Engineer: An arginine juts from a helix, beside a small alanine, on our target, the putative pre-16S rRNA nuclease from a Chloroflexota bacterium. The binder is a nanobody, numbered sequentially along its chain.

Target sequence: MRYLALDVGNKRVGVAVGSSEARIATPLTVIERTSVEQDAARILAIAREYEVEQIIVGLPRNADNSTSEQETLTRAYSAQLESALHLPITFYDERYSTSAALAQQRTRGVNEKRGRATLDANAAAVILQDFLDKLDVEG

Starting nanobody: QVQLQESGGGLVQAGGSLRLSCAASGSISRISAMTWYRQAPGKQREWVATMVFDVKNLYASSVEGRFTLSRDNAKNTVYLQMNSLKPEDTAVYYCNLFQRAEDYWGQGTQVTVSS

In silico complex, binder last:
């Protein structure tokens, strides 16, 4: 299965791609948020190019499981996107990211610092890599 | 190595119609989407419409119902049919191809709508 991961911020969305076959998440790009319609158009273009079947959205949650303002905003934005995209969205709790995945992200960021804005795309890749790593374990 | 050429701009009276064309050439793989933007003098570039090939067309709310995307697969060309034009539609219209996380831009075509 081919996945697109989104790290939703207030002004930018980090984007990564990966597959259950390769089990490698790759940071791809950062989308500057504008309108939901324009954002959806850009996300659909990427999903078409990479033959994406499912979207993973990182969910920022408080350590005590209380709902944060950012979680509420992420869910609202994702609901609007889902309506426009007609692709399934699965939320993934960002608190489950591992130290190994973060270390890999930092190594990639150092090696790619001439690229586009990489922090948000790298965060999306960490989320997706952690999701891919857990697919068989949660069976 | 990707080249985009816009055409079909011009001067038209309010209420009139124009059809813009965007032709893609060069070292292109299968194109997934093509987008129209516009920029009026002294304003930021504004998204107008995107065709996601074989999926759907999306439009800015300011043009929905008046502008329509179509394509000619044989020529790698996307068209923007602009009906019921308003003076507010006056701008340089740019074609954009987004491929492999890169944006490719045409040089633009001027559309001027007189009142």
């Amino acid at each position: 299965m081919r996945y697109l991961a989104l790290d939703v911020g207030n002004k930018r969305v980090g984007v990564a791609v990966g597959s259950s076959e390769a089990r490698i998440a790759t940071p791809l790009t950062v989308i500057e948020r504008t309108s939901v319609e324009q954002d959806a158009a850009r996300i659909l273009a990427i999903a078409r190019e990479y033959e994406v079947e499912q979207i993973i959205v990182g969910l920022p949650r408080n350590a005590d499981n209380s709902t944060s303002e950012q979680e509420t905003l992420t869910r609202a934005y994702s609901a609007q996107l889902e309506s426009a995209l007609h692709l399934p969205i699965t939320f993934y709790d960002e608190r489950y990211s591992t130290s190994a995945a973060l270390a890999q992200q930092r190594t990639r960021g150092v090696n790619e610092k001439r690229g586009r804005a990489t922090l948000d795309a790298n965060a999306a890749a960490v989320i997706l890599q952690d999701f891919l790593d857990k697919l068989d374990v949660e069976g | 190595q990707v080249q985009l050429q816009e055409s079909g701009g011009g001067l038209v009276q309010a209420g009139g119609s124009l059809r813009l064309s965007c032709a893609a050439s060069g070292s292109i793989s299968r194109i997934s989407a093509m987008t129209w933007y516009r920029q009026a003098p002294g304003k930021q570039r504004e998204w107008v419409a995107t065709m996601v090939f074989d999926v759907k067309n999306l439009y800015a709310s300011s043009v929905e119902g008046r502008f329509t995307l179509s394509r000619d697969n044989a020529k790698n060309t996307v068209y923007l049919q602009m009906n019921s034009l308003k003076p507010e539609d006056t701008a340089v219209y740019y074609c954009n191809l987004f491929q492999r996380a890169e944006d490719y831009w045409g040089q633009g075509t001027q559309v001027t709508v007189s009142s």

Analyst: These structures and outcomes are all model predictions, so experiments might show something different. Each step mutates the baseline, the best nanobody so far.

Engineer: What happens with tyrosine in place of Leu58 and glutamate in place of Tyr59?

Analyst: The pair comes out behind in the prediction. Leu58 in CDR2 rests on the target's Ala40, Ala41 and Leu44, while Tyr59 grazes its Glu37. The variant has no reliable placement, leaving the cause open.

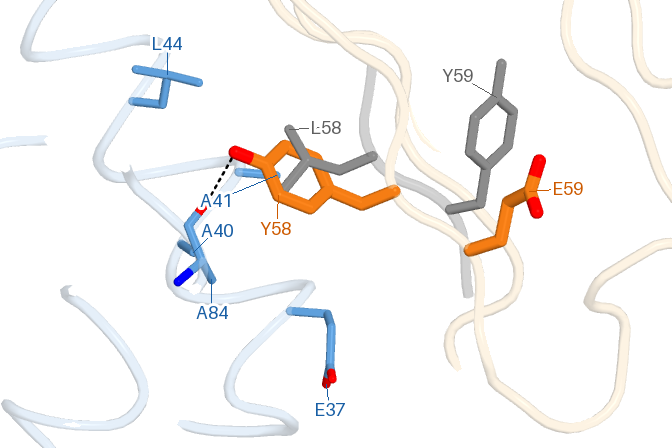
Tyrosine at 58 and glutamate at 59 near target Glu37 and Leu44, with old side chains gray, new ones orange and target residues blue. In every panel, a dashed line is a polar contact in that particular model; the text goes by what most predictions agree on, which may be fewer bonds.

Engineer: And methionine in place of Phe53, glutamate in place of Asp54 and tyrosine in place of Asp103?

Analyst: Predicted affinity is far lower. In the baseline, Asp54 and the Phe53 backbone engage target Arg48, and Asp103 forms a salt bridge with target Arg42. Disturbed charge pairing may contribute, but the new arrangement is uncertain.

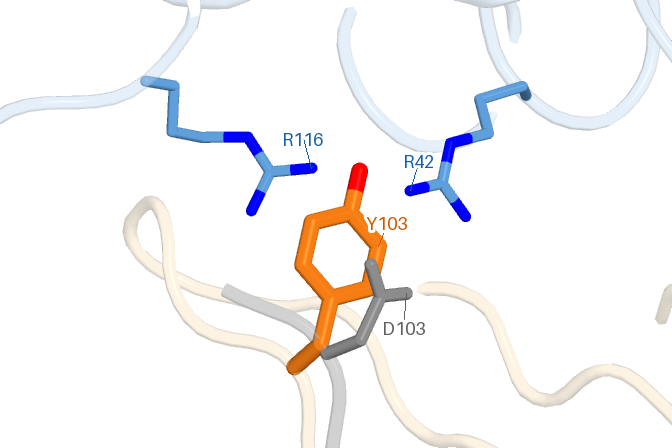
Tyrosine at 103, overlaid on the earlier pose, with target Arg42 and Arg116.

Engineer: What about isoleucine in place of Leu58?

Analyst: The modelled interface deteriorates sharply. Isoleucine branches closer to the backbone and might fit the target helix differently, but there is no trustworthy pose to explain the loss.

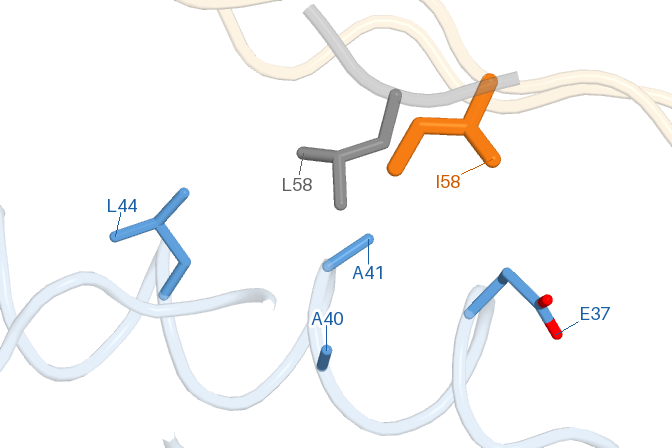
Isoleucine at 58 with target Ala40, Ala41 and Leu44.

Engineer: And phenylalanine in place of Ile31, together with isoleucine in place of Leu58?

Analyst: This comes out ahead in the prediction and becomes the baseline. Ile31 in CDR1 has no consistent partner, whereas Phe31 lies against target Arg48 and Glu49, probably along their side-chain carbons. Ile58 meets target Glu37, and framework Tyr37 gains hydrogen bonds to target Gln38 and Arg42, though binder Ser32 and Ala33 lose packing. Since Ile58 alone fares badly, Phe31 appears to make the difference.

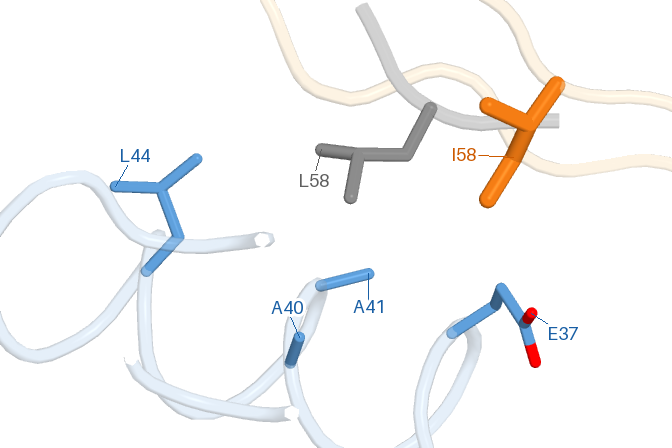
Isoleucine at 58 with target Glu37, Ala40, Ala41 and Leu44.

Engineer: How does proline in place of Arg100 fare?

Analyst: It falls far behind in the prediction, without a dependable pose. Arg100 only brushes target Glu49, so contacts explain little. Proline may restrict the CDR3 backbone unfavorably.

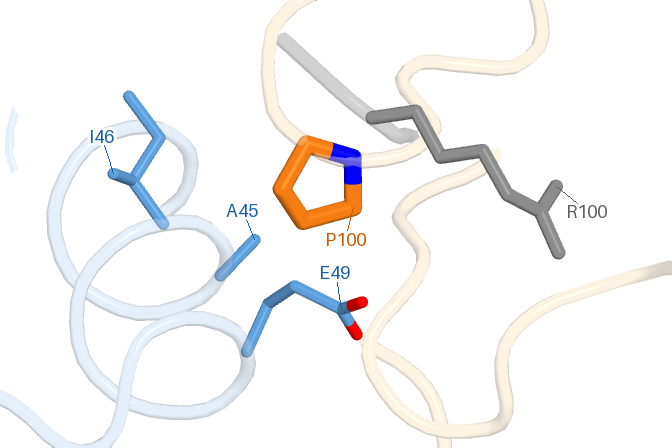
Proline at 100 with target Ala45, Ile46 and Glu49.

Engineer: Suppose we have tyrosine in place of Phe31, isoleucine in place of Phe53 and glycine in place of Lys56?

Analyst: Predicted affinity is much lower. Beforehand, Phe31 and the Phe53 backbone both meet target Arg48, and Lys56 skims target Ala84. The variant cannot be placed confidently, and no single mutation can be blamed.

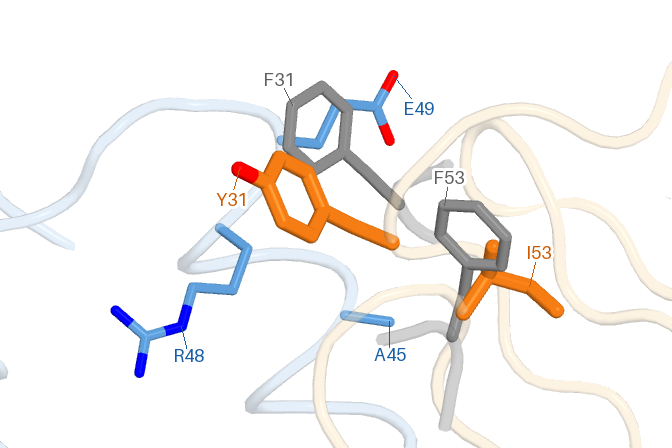
Tyrosine at 31 and isoleucine at 53 with target Ala45, Arg48 and Glu49.

Engineer: What does glutamate in place of Phe98 do?

Analyst: The modelled interface deteriorates badly. Phe98 in CDR3 covers target Arg42, Ala45 and Ile46. No clear pose emerges for glutamate, but a charge probably suits this largely nonpolar patch poorly, despite the nearby arginine.

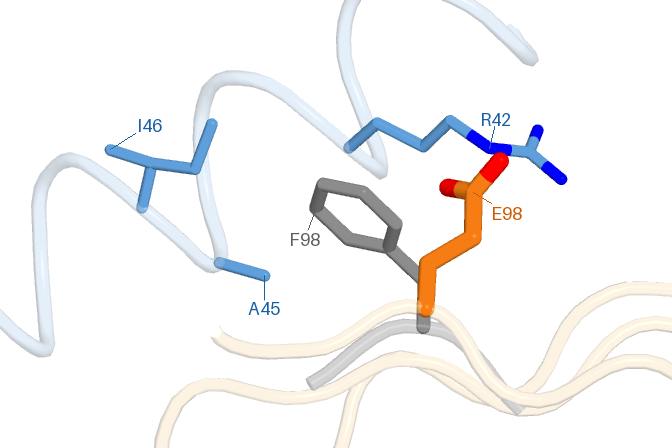
Glutamate at 98, overlaid on the earlier pose, with target Arg42, Ala45 and Ile46.

Engineer: And tyrosine in place of Arg30, with lysine in place of Ala101?

Analyst: That step comes out far behind in the prediction. The original residues make backbone hydrogen bonds to target Arg48 and Thr29 respectively, and Ala101 nestles against target Leu28. Lysine's charge may be unwelcome there, though the new contacts are unresolved and either mutation could be responsible.

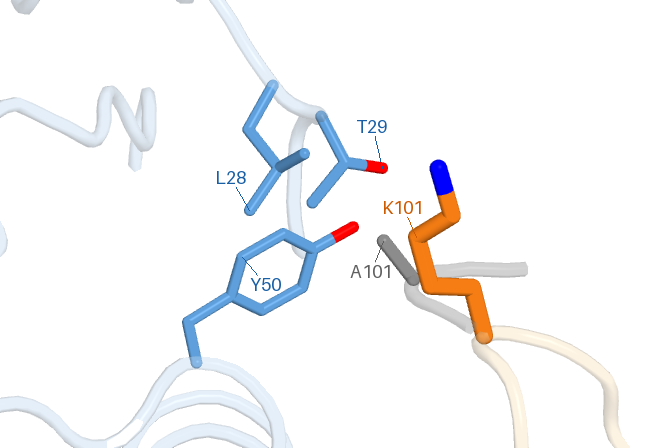
Lysine at 101 with target Leu28, Thr29 and Tyr50.

Engineer: What about serine in place of Asp103?

Analyst: Predicted affinity is far lower, and the pose becomes uncertain. Serine is small and polar but uncharged, which suggests that aspartate's salt bridge to target Arg42 matters.

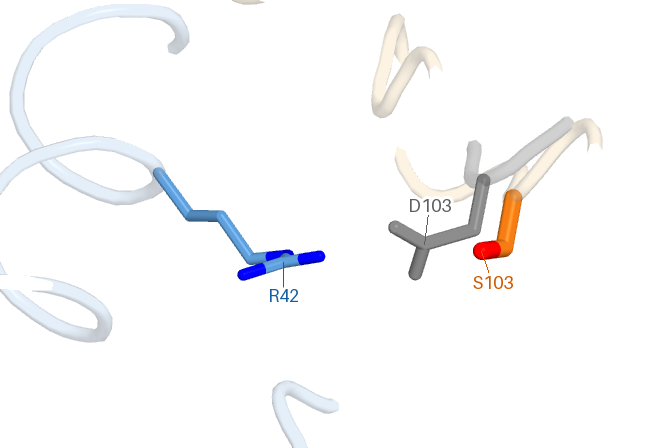
Serine at 103, overlaid on the earlier pose, with target Arg42.

Engineer: And tyrosine in place of Asp103, on its own?

Analyst: It too lands far behind in the prediction, with no convincing placement. Both a small and a large neutral side chain lose here, pointing to the charge facing target Arg42.

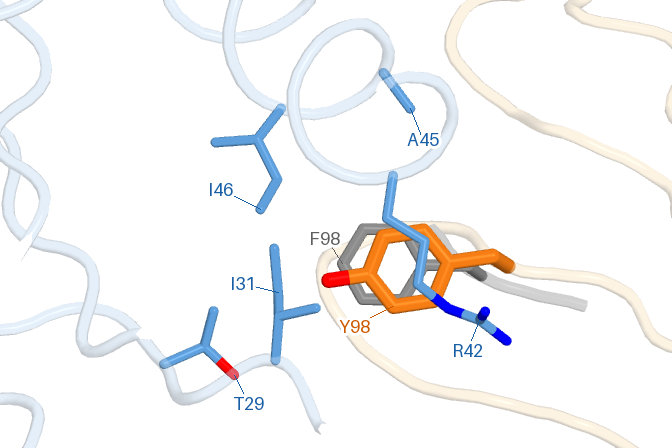
Tyrosine at 98 with target Arg42, Ala45 and Ile46.

Engineer: Before going further, what does tyrosine in place of Phe98 do, and how does it compare with tyrosine in place of Asp103?

Analyst: Each, separately, makes the modelled interface deteriorate greatly. Unlike Tyr103, Tyr98 still gives a pose, but a shifted one. It keeps target Arg42 and Ile46 and loses target Ala45, while Ala101 loses its packing on target Leu28 and its hydrogen bond to target Thr29. The added hydroxyl seems hard to accommodate. Phe98 and Asp103 both stay.

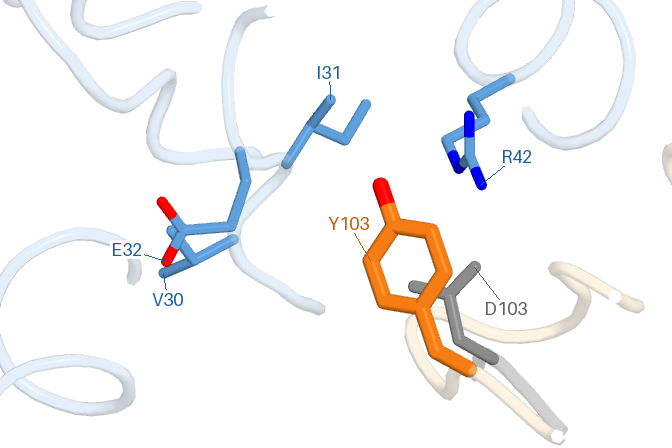
Tyrosine at 103, overlaid on the earlier pose, with target Glu32 and Arg42.

Engineer: How about isoleucine in place of Ser32?

Analyst: Predicted affinity is about level, so serine stays. Either residue only grazes target Ala45. Gains elsewhere with target Glu49 and Ile46 may offset lost hydrogen bonds to its Gln38 and Arg42.

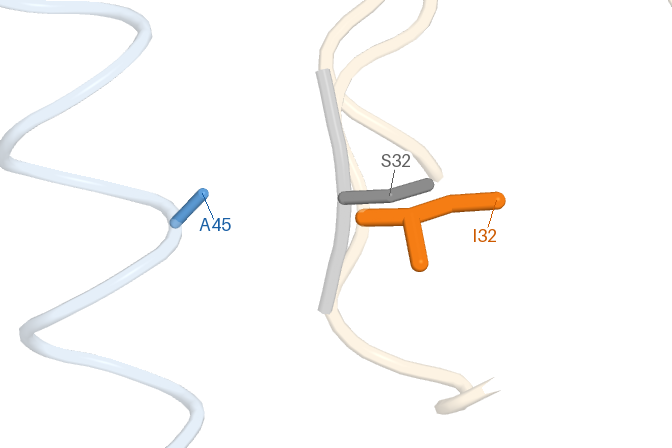
Isoleucine at 32 with target Ala45.

Engineer: And leucine in place of Ala101?

Analyst: The modelled interface improves, and Leu101 joins the baseline. It retains target Leu28 and Thr29 and also reaches target Ile46. The extra nonpolar packing apparently outweighs losing the backbone hydrogen bond to Thr29 and the bond from binder Tyr37 to target Arg42.

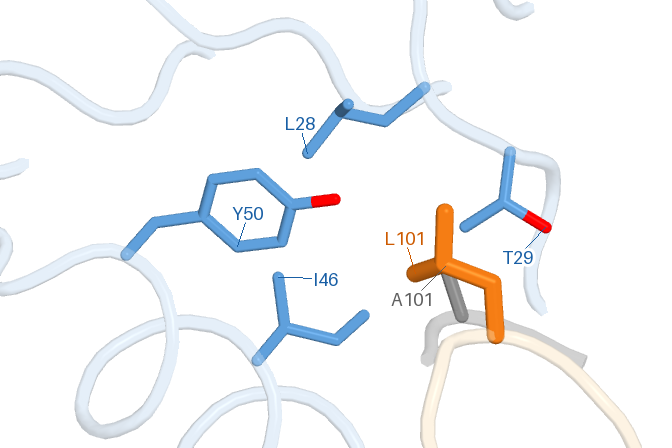
Leucine at 101 with target Leu28, Thr29 and Ile46.

Engineer: What does isoleucine in place of Val52 give?

Analyst: The prediction is essentially unchanged, and the baseline keeps valine. Both sit against target Ala41 and Leu44, so the extra carbon finds no new partner.

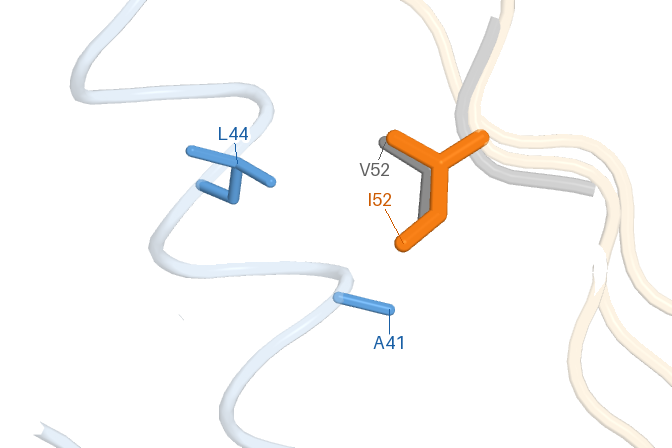
Isoleucine at 52 with target Ala41 and Leu44.

Engineer: And leucine in place of Phe53, serine in place of Arg100 and proline in place of Leu101?

Analyst: Predicted affinity is lower. Leu53 preserves the backbone bond to target Arg48 and Ser100 meets target Ile46, but Pro101 hardly reaches target Leu28 and Thr29. Val55 and Phe98 also lose target Leu44 and Ala45 respectively. Thinner packing is a plausible cause, shared in unknown proportions among the mutations.

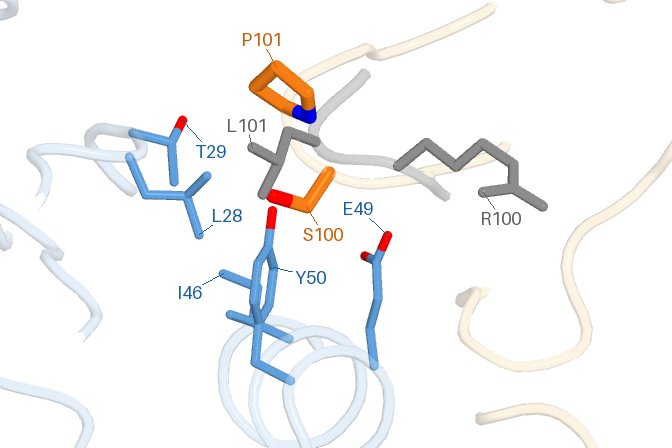
Proline at 101 and serine at 100 with target Leu28, Thr29 and Ile46.

Engineer: What about valine in place of Ala33, isoleucine in place of Val52 and arginine in place of Lys56?

Analyst: The trio comes out ahead in the prediction and is kept. Val33 and Ile52 press on target Ala41, and Arg56, like lysine, bonds to the backbone of target Ala84. Phe53 gains target Leu44 and Ala45, and Ser29 bonds to target Glu49, while target Arg48 loses backbone bonds from Arg30 and Phe53 and packing from Val55. Closer fit around the helix may explain the gain. Ile52 alone is neutral, and neither companion is isolated.

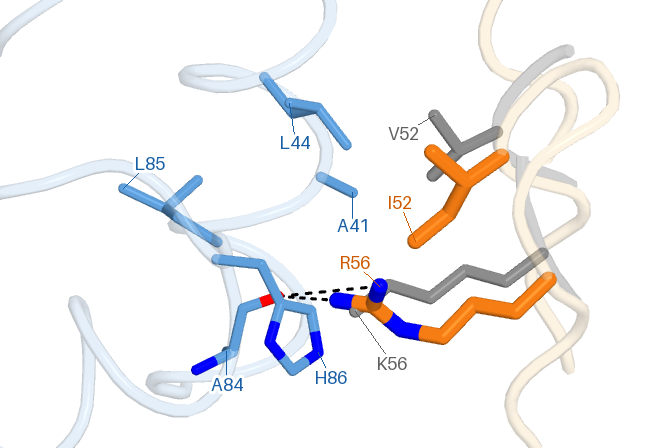
Isoleucine at 52 and arginine at 56 with target Ala41, Leu44 and Ala84.

Engineer: Which design is best overall?

Analyst: That one, carrying Phe31, Val33, Ile52, Arg56, Ile58 and Leu101. It comes out far ahead of the start in the prediction, with a confidently modelled interface.

Final sequence: QVQLQESGGGLVQAGGSLRLSCAASGSISRFSVMTWYRQAPGKQREWVATMIFDVRNIYASSVEGRFTLSRDNAKNTVYLQMNSLKPEDTAVYYCNLFQRLEDYWGQGTQVTVSS

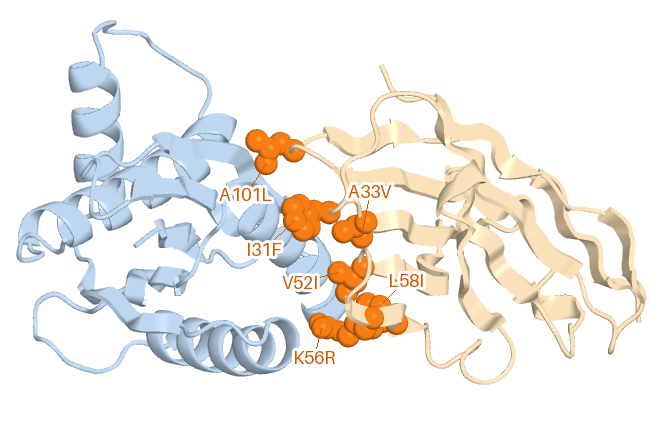
The final complex, with the target pale blue, the binder pale orange and side chains that differ from the start as orange spheres.

Engineer: So what does this target want from a binder?

Analyst: The predictions favor nonpolar cover along its helix, with a well-placed charge. In CDR3, that means aspartate at 103 facing target Arg42, phenylalanine at 98 over target Arg42, Ala45 and Ile46, and leucine at 101 spanning target Leu28, Thr29 and Ile46. In CDR1, they favor phenylalanine at 31 against target Arg48 and Glu49. The best design also has hydrophobic residues at 33, 52, 53 and 55 around target Ala41 and Leu44, though their individual worth is less certain.

The predictions disfavor serine or tyrosine at 103, glutamate or tyrosine at 98, and proline at 100. They also favor judging mutations in context, since Ile58 loses heavily alone yet belongs to an improved design alongside Phe31.